# Designing a minibinder against cytidine deaminase

Target, cytidine deaminase: MNGFELTEQKINQLVELALRARERAYVPYSHFRVGACLMSTNGTLYCGCNIENASYTPTNCAERTAVFKAVYEGERQFSAIAVASDSENFTAPCGVCRQVLAEFCDAEMPVICINRAGEYKILALGELLPLAFSKKDME

Starting binder: NIVDYVFELLDKVLEEEDEIDRGYYFYYGYMEAEYAMMISKANGMSEADLARLEYLVELAGEALLSGDEELYEAAKEEALEIFNQ

Folding the sequences together gives this model.
């Protein structure tokens, strides 16, 4: 099986799937939907959505849902993740999810940040981890 | 610092009229609060202080979802004291 390369076609597939995953969110408390699609190095795709809890702390973010499903299936290495939400701003993973991604993913891994309109920009995971980038860029 | 950012977001929940924007501030504010606690733990905060902080963050979230400003402000004030010691 060949290694994966992140082509424009694959980026568009990840974007579409992240947006579709958002529609499945369980968000009765915040009403803010997030969807994610994670690609393993063998090309397999794992989608997730945020799943909220009444006490809120057990709430599971979309990215983490996708990672946990993939790890359960035996995956340990990933090539890209796409993240979408209801926000007009390009969606970045939260700090908890950045840390979960860092457990399995290289600093160079592309994170496809999608806005509500389906536009995207791509950042390296490492650009999100050590900096206040995601906080500053969201203001 | 991350603690200031957390409460900048959460404070906006009380004043934001648009449901999507309010949800954005609550979601990111709460998730960044959990991350701030992970950092505090890694930096050696005691288990007793962490347990209290977890309770206060959860209480602040419940207060915001119910619109209880007085409860939110009380939880926030004590949480800030613990985060900043």
């Amino acid at each position: 099986m060949n290694g994966f390369e992140l082509t424009e076609q694959k980026i568009n597939q990840l974007v579409e799937l992240a947006l579709r995953a958002r529609e499945r969110a369980y968000v009765p408390y915040s009403h803010f939907r997030v969807g994610a699609c994670l690609m393993s190095t063998n090309g397999t795709l794992y989608c997730g959505c945020n799943i909220e809890n009444a006490s809120y702390t057990p709430t599971n973010c979309a990215e983490r849902t996708a990672v946990f499903k993939a790890v359960y299936e035996g995956e340990r290495q990933f090539s890209a993740i796409a993240v979408a939400s209801d926000s007009e701003n390009f969606t970045a993973p939260c700090g908890v999810c950045r840390q979960v991604l860092a457990e399995f993913c290289d600093a160079e891994m592309p994170v496809i940040c999608i806005n509500r309109a389906g536009e995207y920009k791509i950042l390296a995971l490492g650009e999100l981890l050590p900096l206040a980038f995601s906080k500053k860029d969201m203001e | 610092n991350i603690v200031d950012y957390v409460f900048e977001l959460l404070d906006k929940v009380l004043e934001e009229e648009d449901e999507i924007d309010r949800g954005y501030y609550f979601y990111y504010g709460y998730m960044e609060a959990e991350y701030a606690m992970m950092i505090s733990k890694a930096n050696g905060m005691s288990e007793a202080d962490l347990a209290r902080l977890e309770y206060l963050v959860e209480l602040a979230g419940e207060a915001l979802l119910s619109g209880d400003e007085e409860l939110y402000e009380a939880a926030k004030e004590e949480a800030l004291e613990i985060f900043n010691q």

All structures and binding outcomes here are computational predictions, and none comes from an experiment.

## Step 1

Problem: Where does Glu19Leu+Tyr27Met+Tyr30Leu+Glu58Leu land relative to the starting binder, the current lead?

Solution: Far below it in predicted binding. In the lead's second helix, Tyr27 rests against target Phe32, Val34 and Asn50, while Tyr30 meets target Tyr56 and hydrogen-bonds to Thr57. Binder Glu19 and Glu58 touch target His31 and Ser55, respectively. The variant cannot be placed reliably on the target, and no single mutation can be blamed.

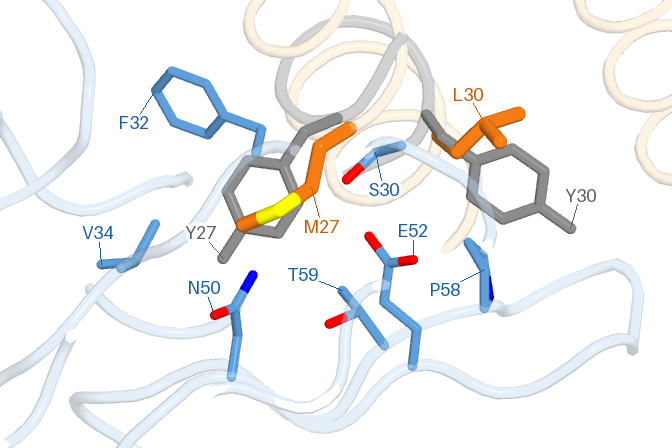
Tyr27Met and Tyr30Leu, with old side chains in gray, new ones in orange, and target residues including Phe32, Val34 and Asn50 in blue. Here and below, any dashes link polar atoms that lie close in one sampled model; a bond that most other predictions lack is treated as absent in the text.

## Step 2

Problem: True or false: relative to the current lead, Ile20Asn+Phe26Asn+Glu34Lys+Leu65Ile is predicted to favor binding.

Solution: False; it is predicted to disfavor binding. Binder position 20 loses target Phe32, position 26 loses Ser30 and Tyr56, and position 65 loses Tyr29, while Lys34 only grazes target Thr57. The binder shifts and forms new polar contacts, including a salt bridge from its Asp18 to target Arg116. These apparently cannot replace the lost packing against aromatic rings.

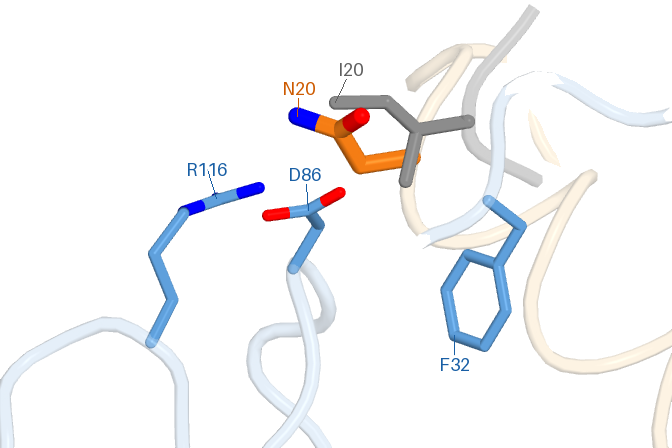
Ile20Asn beside target Phe32, Asp86 and Arg116.

## Step 3

Problem: Does the Tyr35Phe variant lose predicted affinity for the target?

Solution: No, predicted affinity is roughly preserved, and the lead is unchanged. Without its hydroxyl, the ring still lies against target Gly95 and Val96 and also reaches Leu131 and Ala132. This suggests that the hydroxyl is dispensable.

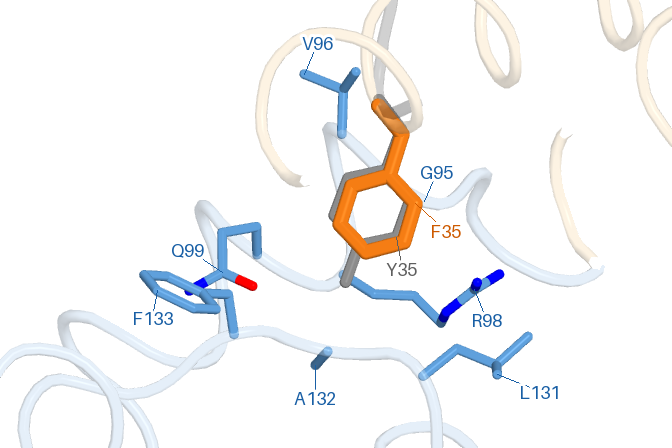
Tyr35Phe near target Gly95, Val96, Leu131 and Ala132.

## Step 4

Problem: Ile2Tyr+Phe26Met+Tyr28Asn+Met31Trp: keep or toss, binding-wise?

Solution: Toss; predicted binding worsens greatly, and no dependable complex emerges. In the lead, Tyr28 contacts target Phe32 and Cys94 and hydrogen-bonds to the Ala92 backbone. Binder Met31 also meets Cys94, Phe26 lies against target Ser30 and Tyr56, and Ile2 has no steady partner. Losing aromatic rings or crowding position 31 could each be responsible.

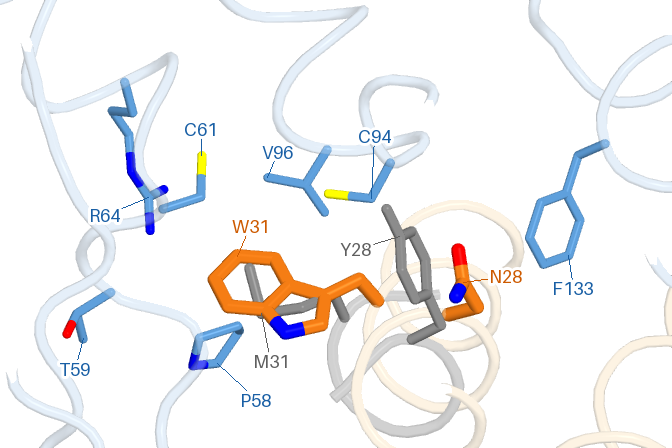
Met31Trp and Tyr28Asn near target Thr59, Cys61, Cys94 and Val96.

## Step 5

Problem: Where does the Gly23Tyr variant land relative to the current lead?

Solution: Far below it in computed binding. Gly23, on the binder's second helix, just brushes target Ser30 and Phe32. With tyrosine there, the binder has no convincing placement. Glycine's lack of a side chain probably lets the helix approach this target loop closely.

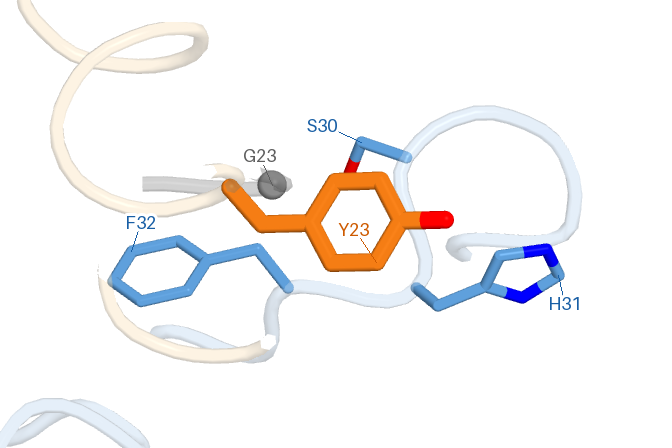
Gly23Tyr beside target Ser30, His31 and Phe32.

## Step 6

Problem: True or false: Ile20Tyr+Gly23Leu+Tyr24Leu+Phe26Ile is expected to bind better than the current lead.

Solution: False; it is expected to bind far worse. The lead's Ile20, Gly23 and Tyr24 gather around target Phe32, and its Phe26 meets target Ser30 and Tyr56. The variant's position is too uncertain to assign contacts. Added bulk at binder position 23 is a plausible cause, given step 5, but the other mutations may contribute.

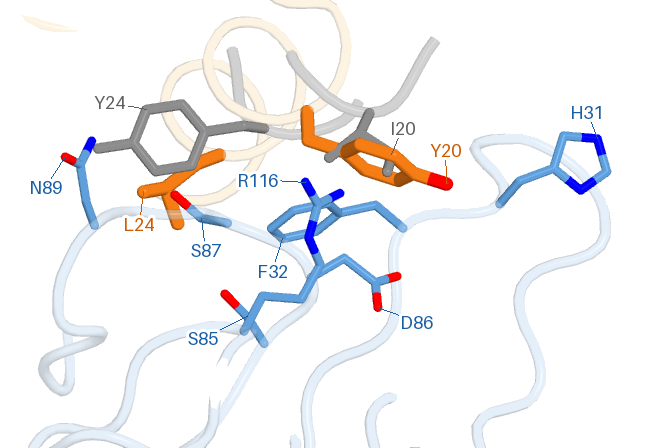
Ile20Tyr and Tyr24Leu near target His31, Phe32 and Asp86.

## Step 7

Problem: Does Tyr27Ile+Tyr30Met+Met31Ser+Tyr35Asn lose predicted affinity?

Solution: Yes, predicted affinity falls steeply, with no reliable binding arrangement. The original side chains form a stripe along the binder's second helix that covers target Phe32, Tyr56, Cys94 and Val96, among others. Shrinking them together probably removes too much packing surface, though their separate roles remain unresolved.

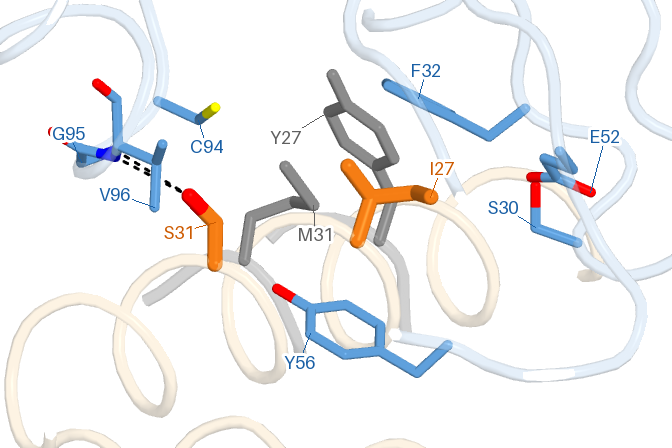
Tyr27Ile and Met31Ser near target Phe32, Tyr56 and Cys94.

## Step 8

Problem: Glu34Trp: keep or toss, as far as binding goes?

Solution: Either. Predicted binding is about the same, so the lead retains Glu34. The glutamate only skims target Thr57 and Val96, whereas tryptophan settles against Thr57. Elsewhere, binder Met31 and Met38 gain contacts and Phe26 loses target Ser30, so the changes may cancel.

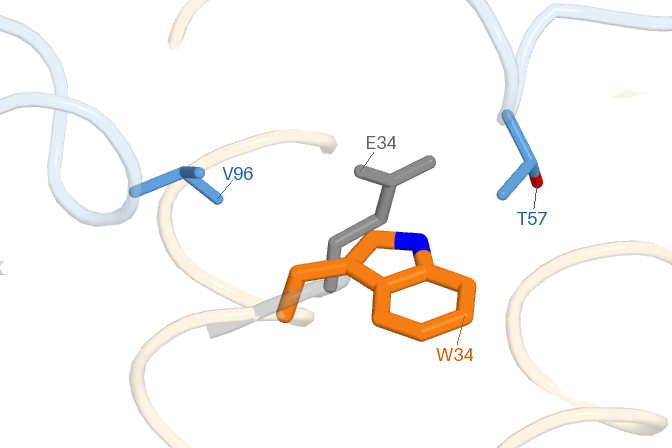
Glu34Trp beside target Thr57 and Val96.

## Step 9

Problem: Where does the Ile20Leu variant land relative to the current lead?

Solution: Below it in predicted binding. Isoleucine touches target Phe32 and Asp86, but leucine retains only Asp86, as asparagine does in step 2. Since leucine and isoleucine are isomers, shape seems to matter: branching close to the backbone may hold the side chain against Phe32.

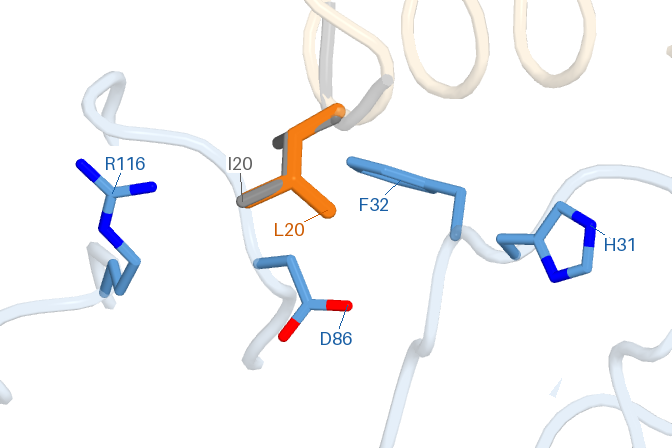
Ile20Leu with target His31, Phe32, Asp86 and Arg116.

## Step 10

Problem: True or false: relative to the current lead, Tyr30Ile is predicted to favor binding.

Solution: True, and this variant becomes the lead. Isoleucine preserves the packing against target Tyr56 and Thr57 while giving up tyrosine's hydrogen bonds to Thr57. Those bonds may add little, since polar groups must shed water to form them. Binder Met31 also gains target Thr59, but that happens in steps 3, 8 and 9 without improvement.

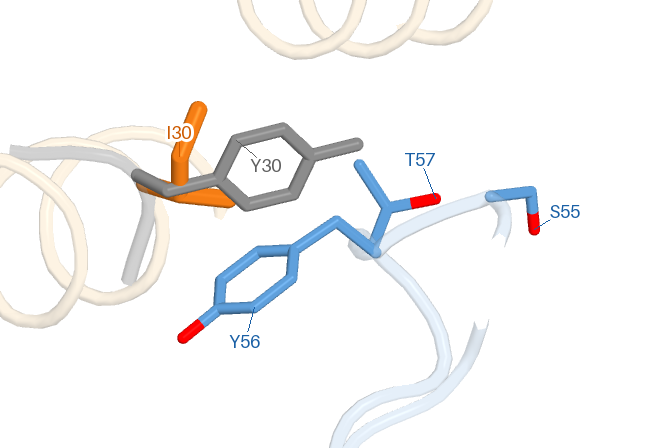
Tyr30Ile beside target Ser55, Tyr56 and Thr57.

## Step 11

Problem: Does Ile20Thr+Ile30His+Ser40Ala+Glu58Lys lose predicted affinity?

Solution: No, predicted affinity holds about level, and the lead stays. Binder Thr20, branched like isoleucine, keeps target Phe32 and Asp86. Binder His30 keeps target Tyr56 and Thr57, Lys58 touches target Ser55 without the former hydrogen bond, and position 40 remains unengaged. A new salt bridge from binder Glu34 to target Arg64 may offset losses such as binder Tyr28's hydrogen bond.

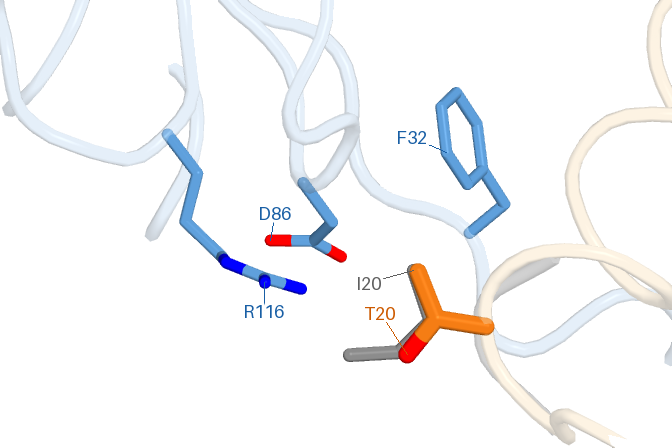
Ile20Thr with target Phe32, Asp86 and Arg116.

## Step 12

Problem: Glu34Met: keep or toss, binding-wise?

Solution: Keep; predicted binding improves, and Glu34Met joins Tyr30Ile in the lead. Both old and new side chains rest on target Thr57, but flexible, uncharged methionine may be easier to bury. Hydrophobicity alone seems insufficient, given tryptophan's result on the earlier lead. Binder Glu62 and Leu65 also gain contacts with target Tyr56, while binder Glu19 and Ile30 lose target His31 and Thr57, respectively.

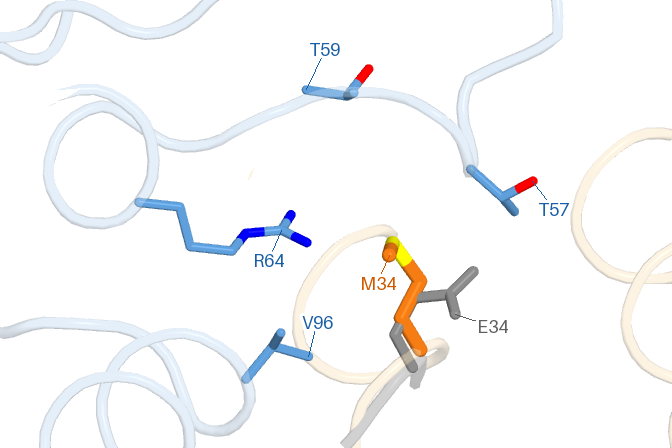
Glu34Met near target Thr57, Thr59, Arg64 and Val96.

## Step 13

Problem: Where does the Tyr28Ser variant land relative to the current lead?

Solution: Far below it in modelled binding. The tyrosine spans target Phe32 and Cys94, whereas serine makes no lasting contact. A small polar side chain probably leaves that space unfilled, and a salt bridge gained between binder Glu32 and target Arg98 does not compensate.

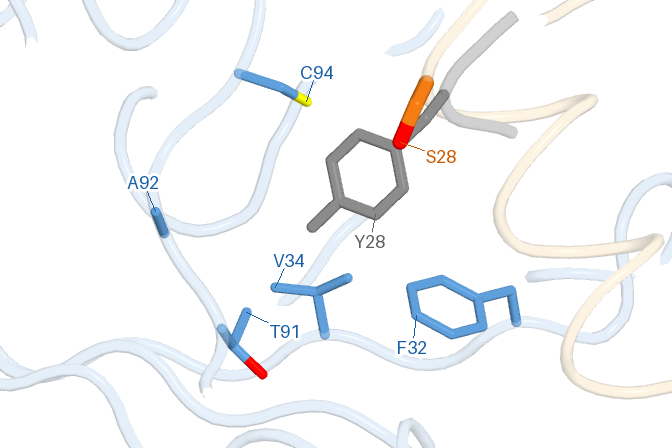
Tyr28Ser near target Phe32, Ala92 and Cys94.

## Step 14

Problem: True or false: Ile20Glu+Glu32Lys+Glu58Gly+Leu65Ile is expected to bind better than the current lead.

Solution: False; expected binding is much weaker, and the modelled complex is unreliable. In the lead, Ile20 meets target Phe32 and Asp86, Glu32 hydrogen-bonds to the target's Gly95 backbone, and Glu58 and Leu65 engage the target's Ser55–Thr57 loop. Repulsion from target Asp86, charge reversal near target Arg98 and a helix-loosening glycine are all possible causes.

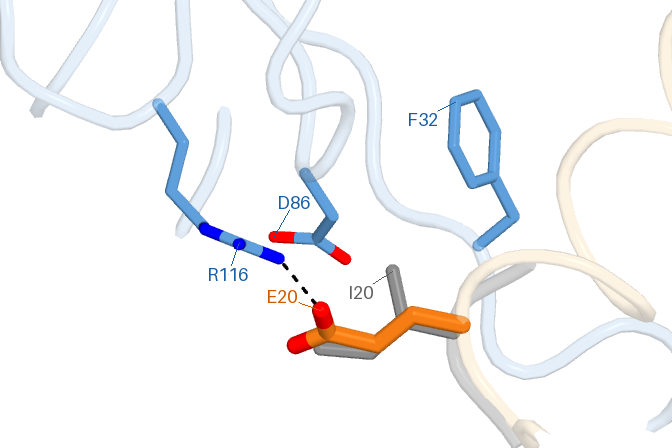
Ile20Glu beside target Phe32, Asp86 and Arg116.

## Step 15

Problem: Does the Glu32Ser variant lose predicted affinity?

Solution: Yes, predicted affinity drops. Glutamate lies against target Cys94 and hydrogen-bonds to the Gly95 backbone. Serine gives up both and touches target Phe133 instead, as does binder Tyr5. It is probably too short to reach the backbone site.

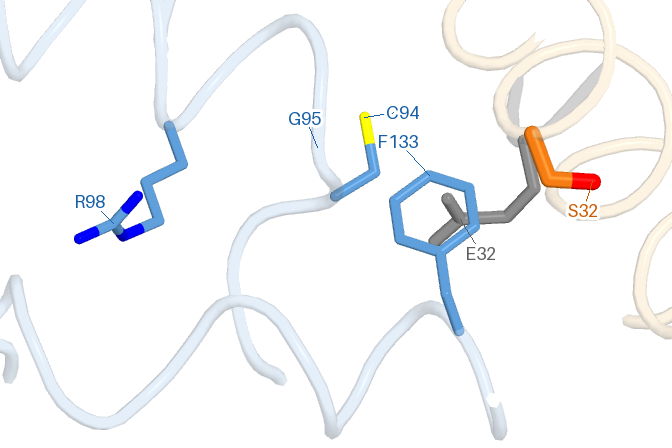
Glu32Ser with target Cys94, Gly95, Arg98 and Phe133.

## Step 16

Problem: Gly23Leu: keep or toss, as far as binding goes?

Solution: Toss; computed binding worsens sharply. Glycine sits close to target Ser30 and Phe32, and leucine, like tyrosine earlier, leaves no trustworthy fit. Both an aliphatic and an aromatic replacement fare badly on their own, which points to a lack of room.

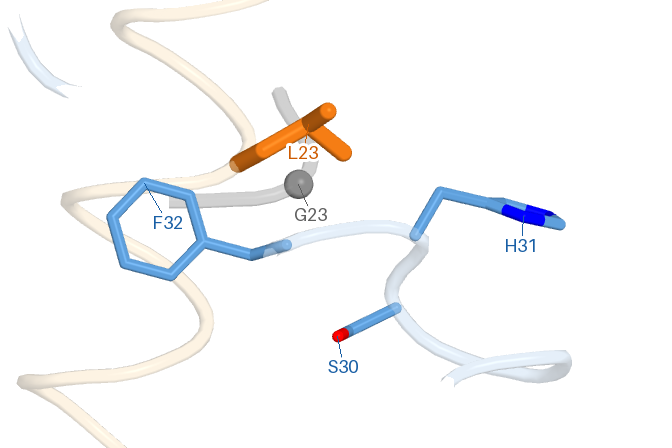
Gly23Leu beside target Ser30, His31 and Phe32.

## Step 17

Problem: Where does the Ile2Gln variant land relative to the current lead?

Solution: On par in predicted binding, so the lead is unchanged. Ile2, on the binder's first helix, has no consistent target contact, and glutamine merely grazes target Pro130. The position appears peripheral.

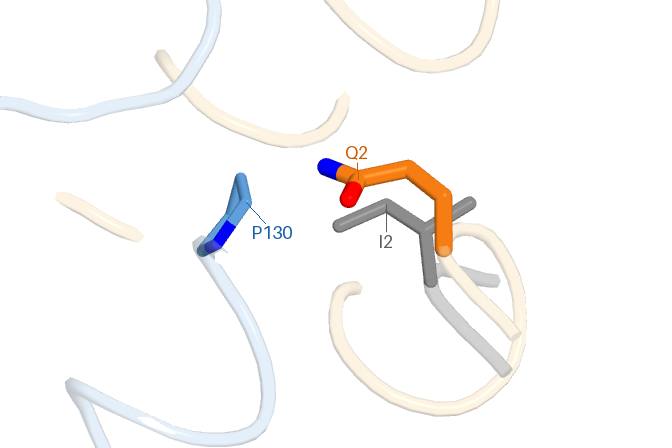
Ile2Gln near target Pro130.

## Step 18

Problem: True or false: relative to the current lead, Ile2Gln+Met37Ile+Val57Thr+Leu65Val is predicted to favor binding.

Solution: True, and all four mutations are carried forward. Binder positions 2 and 37 lack steady target contacts before and after. On the third helix, the binder's new Thr57 touches the target's Thr57, as valine did, while binder Val65 keeps target Tyr56 but loses Tyr29. These contacts do not explain the gain, and no single mutation can be credited.

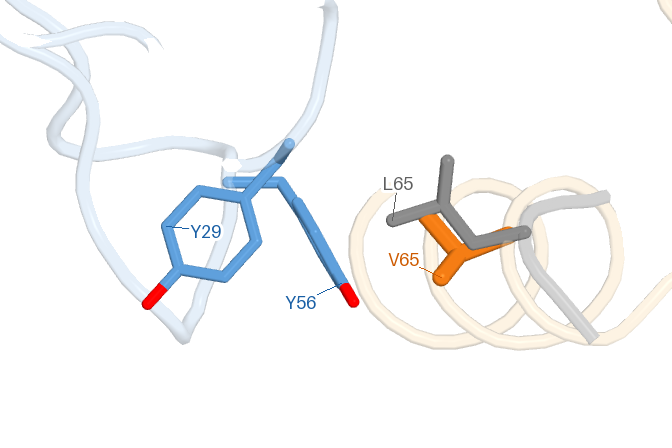
Leu65Val beside target Tyr29 and Tyr56.

## What the target wants

The best design overall is the step 18 variant: NQVDYVFELLDKVLEEEDEIDRGYYFYYGIMEAMYAIMISKANGMSEADLARLEYLTELAGEALVSGDEELYEAAKEEALEIFNQ

It carries Ile2Gln+Tyr30Ile+Glu34Met+Met37Ile+Val57Thr+Leu65Val and is predicted to bind far better than the starting binder, through a confidently modelled interface.

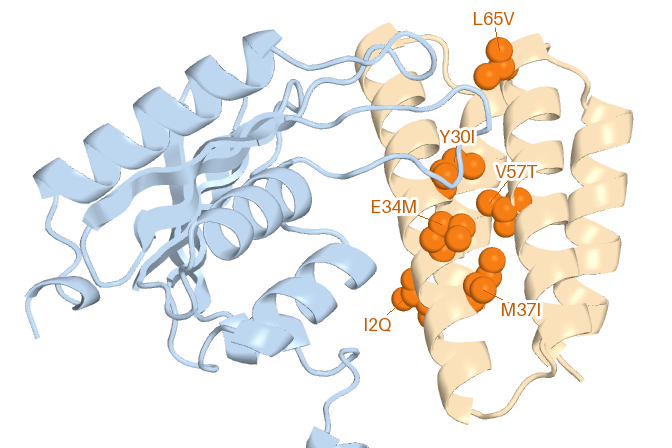
The final complex, with the target in pale blue, the binder in pale orange and side chains that differ from the start as orange spheres.

The predictions favor an interface carried by the binder's second helix. Around target Phe32, they favor a beta-branched residue such as isoleucine at position 20, glycine at 23 and a large ring at 28, where tyrosine also reaches target Cys94 and the Ala92 backbone. Glutamate at binder position 32 suits the target's Gly95 backbone, and either tyrosine or phenylalanine at 35 covers target Gly95 and Val96. Binder Tyr24, Phe26, Tyr27 and Met31 add nonpolar packing, although they are only ever mutated alongside other residues.

Against target Tyr56 and Thr57, the predictions favor medium-sized nonpolar side chains, with isoleucine at binder position 30 and methionine at 34. Glu54 and Glu62 on the binder's third helix supply hydrogen bonds to the same loop.

The predictions argue against bulk at binder position 23, leucine at 20, shortening 28 or 32 to serine, and stripping several aromatic rings from the second helix at once.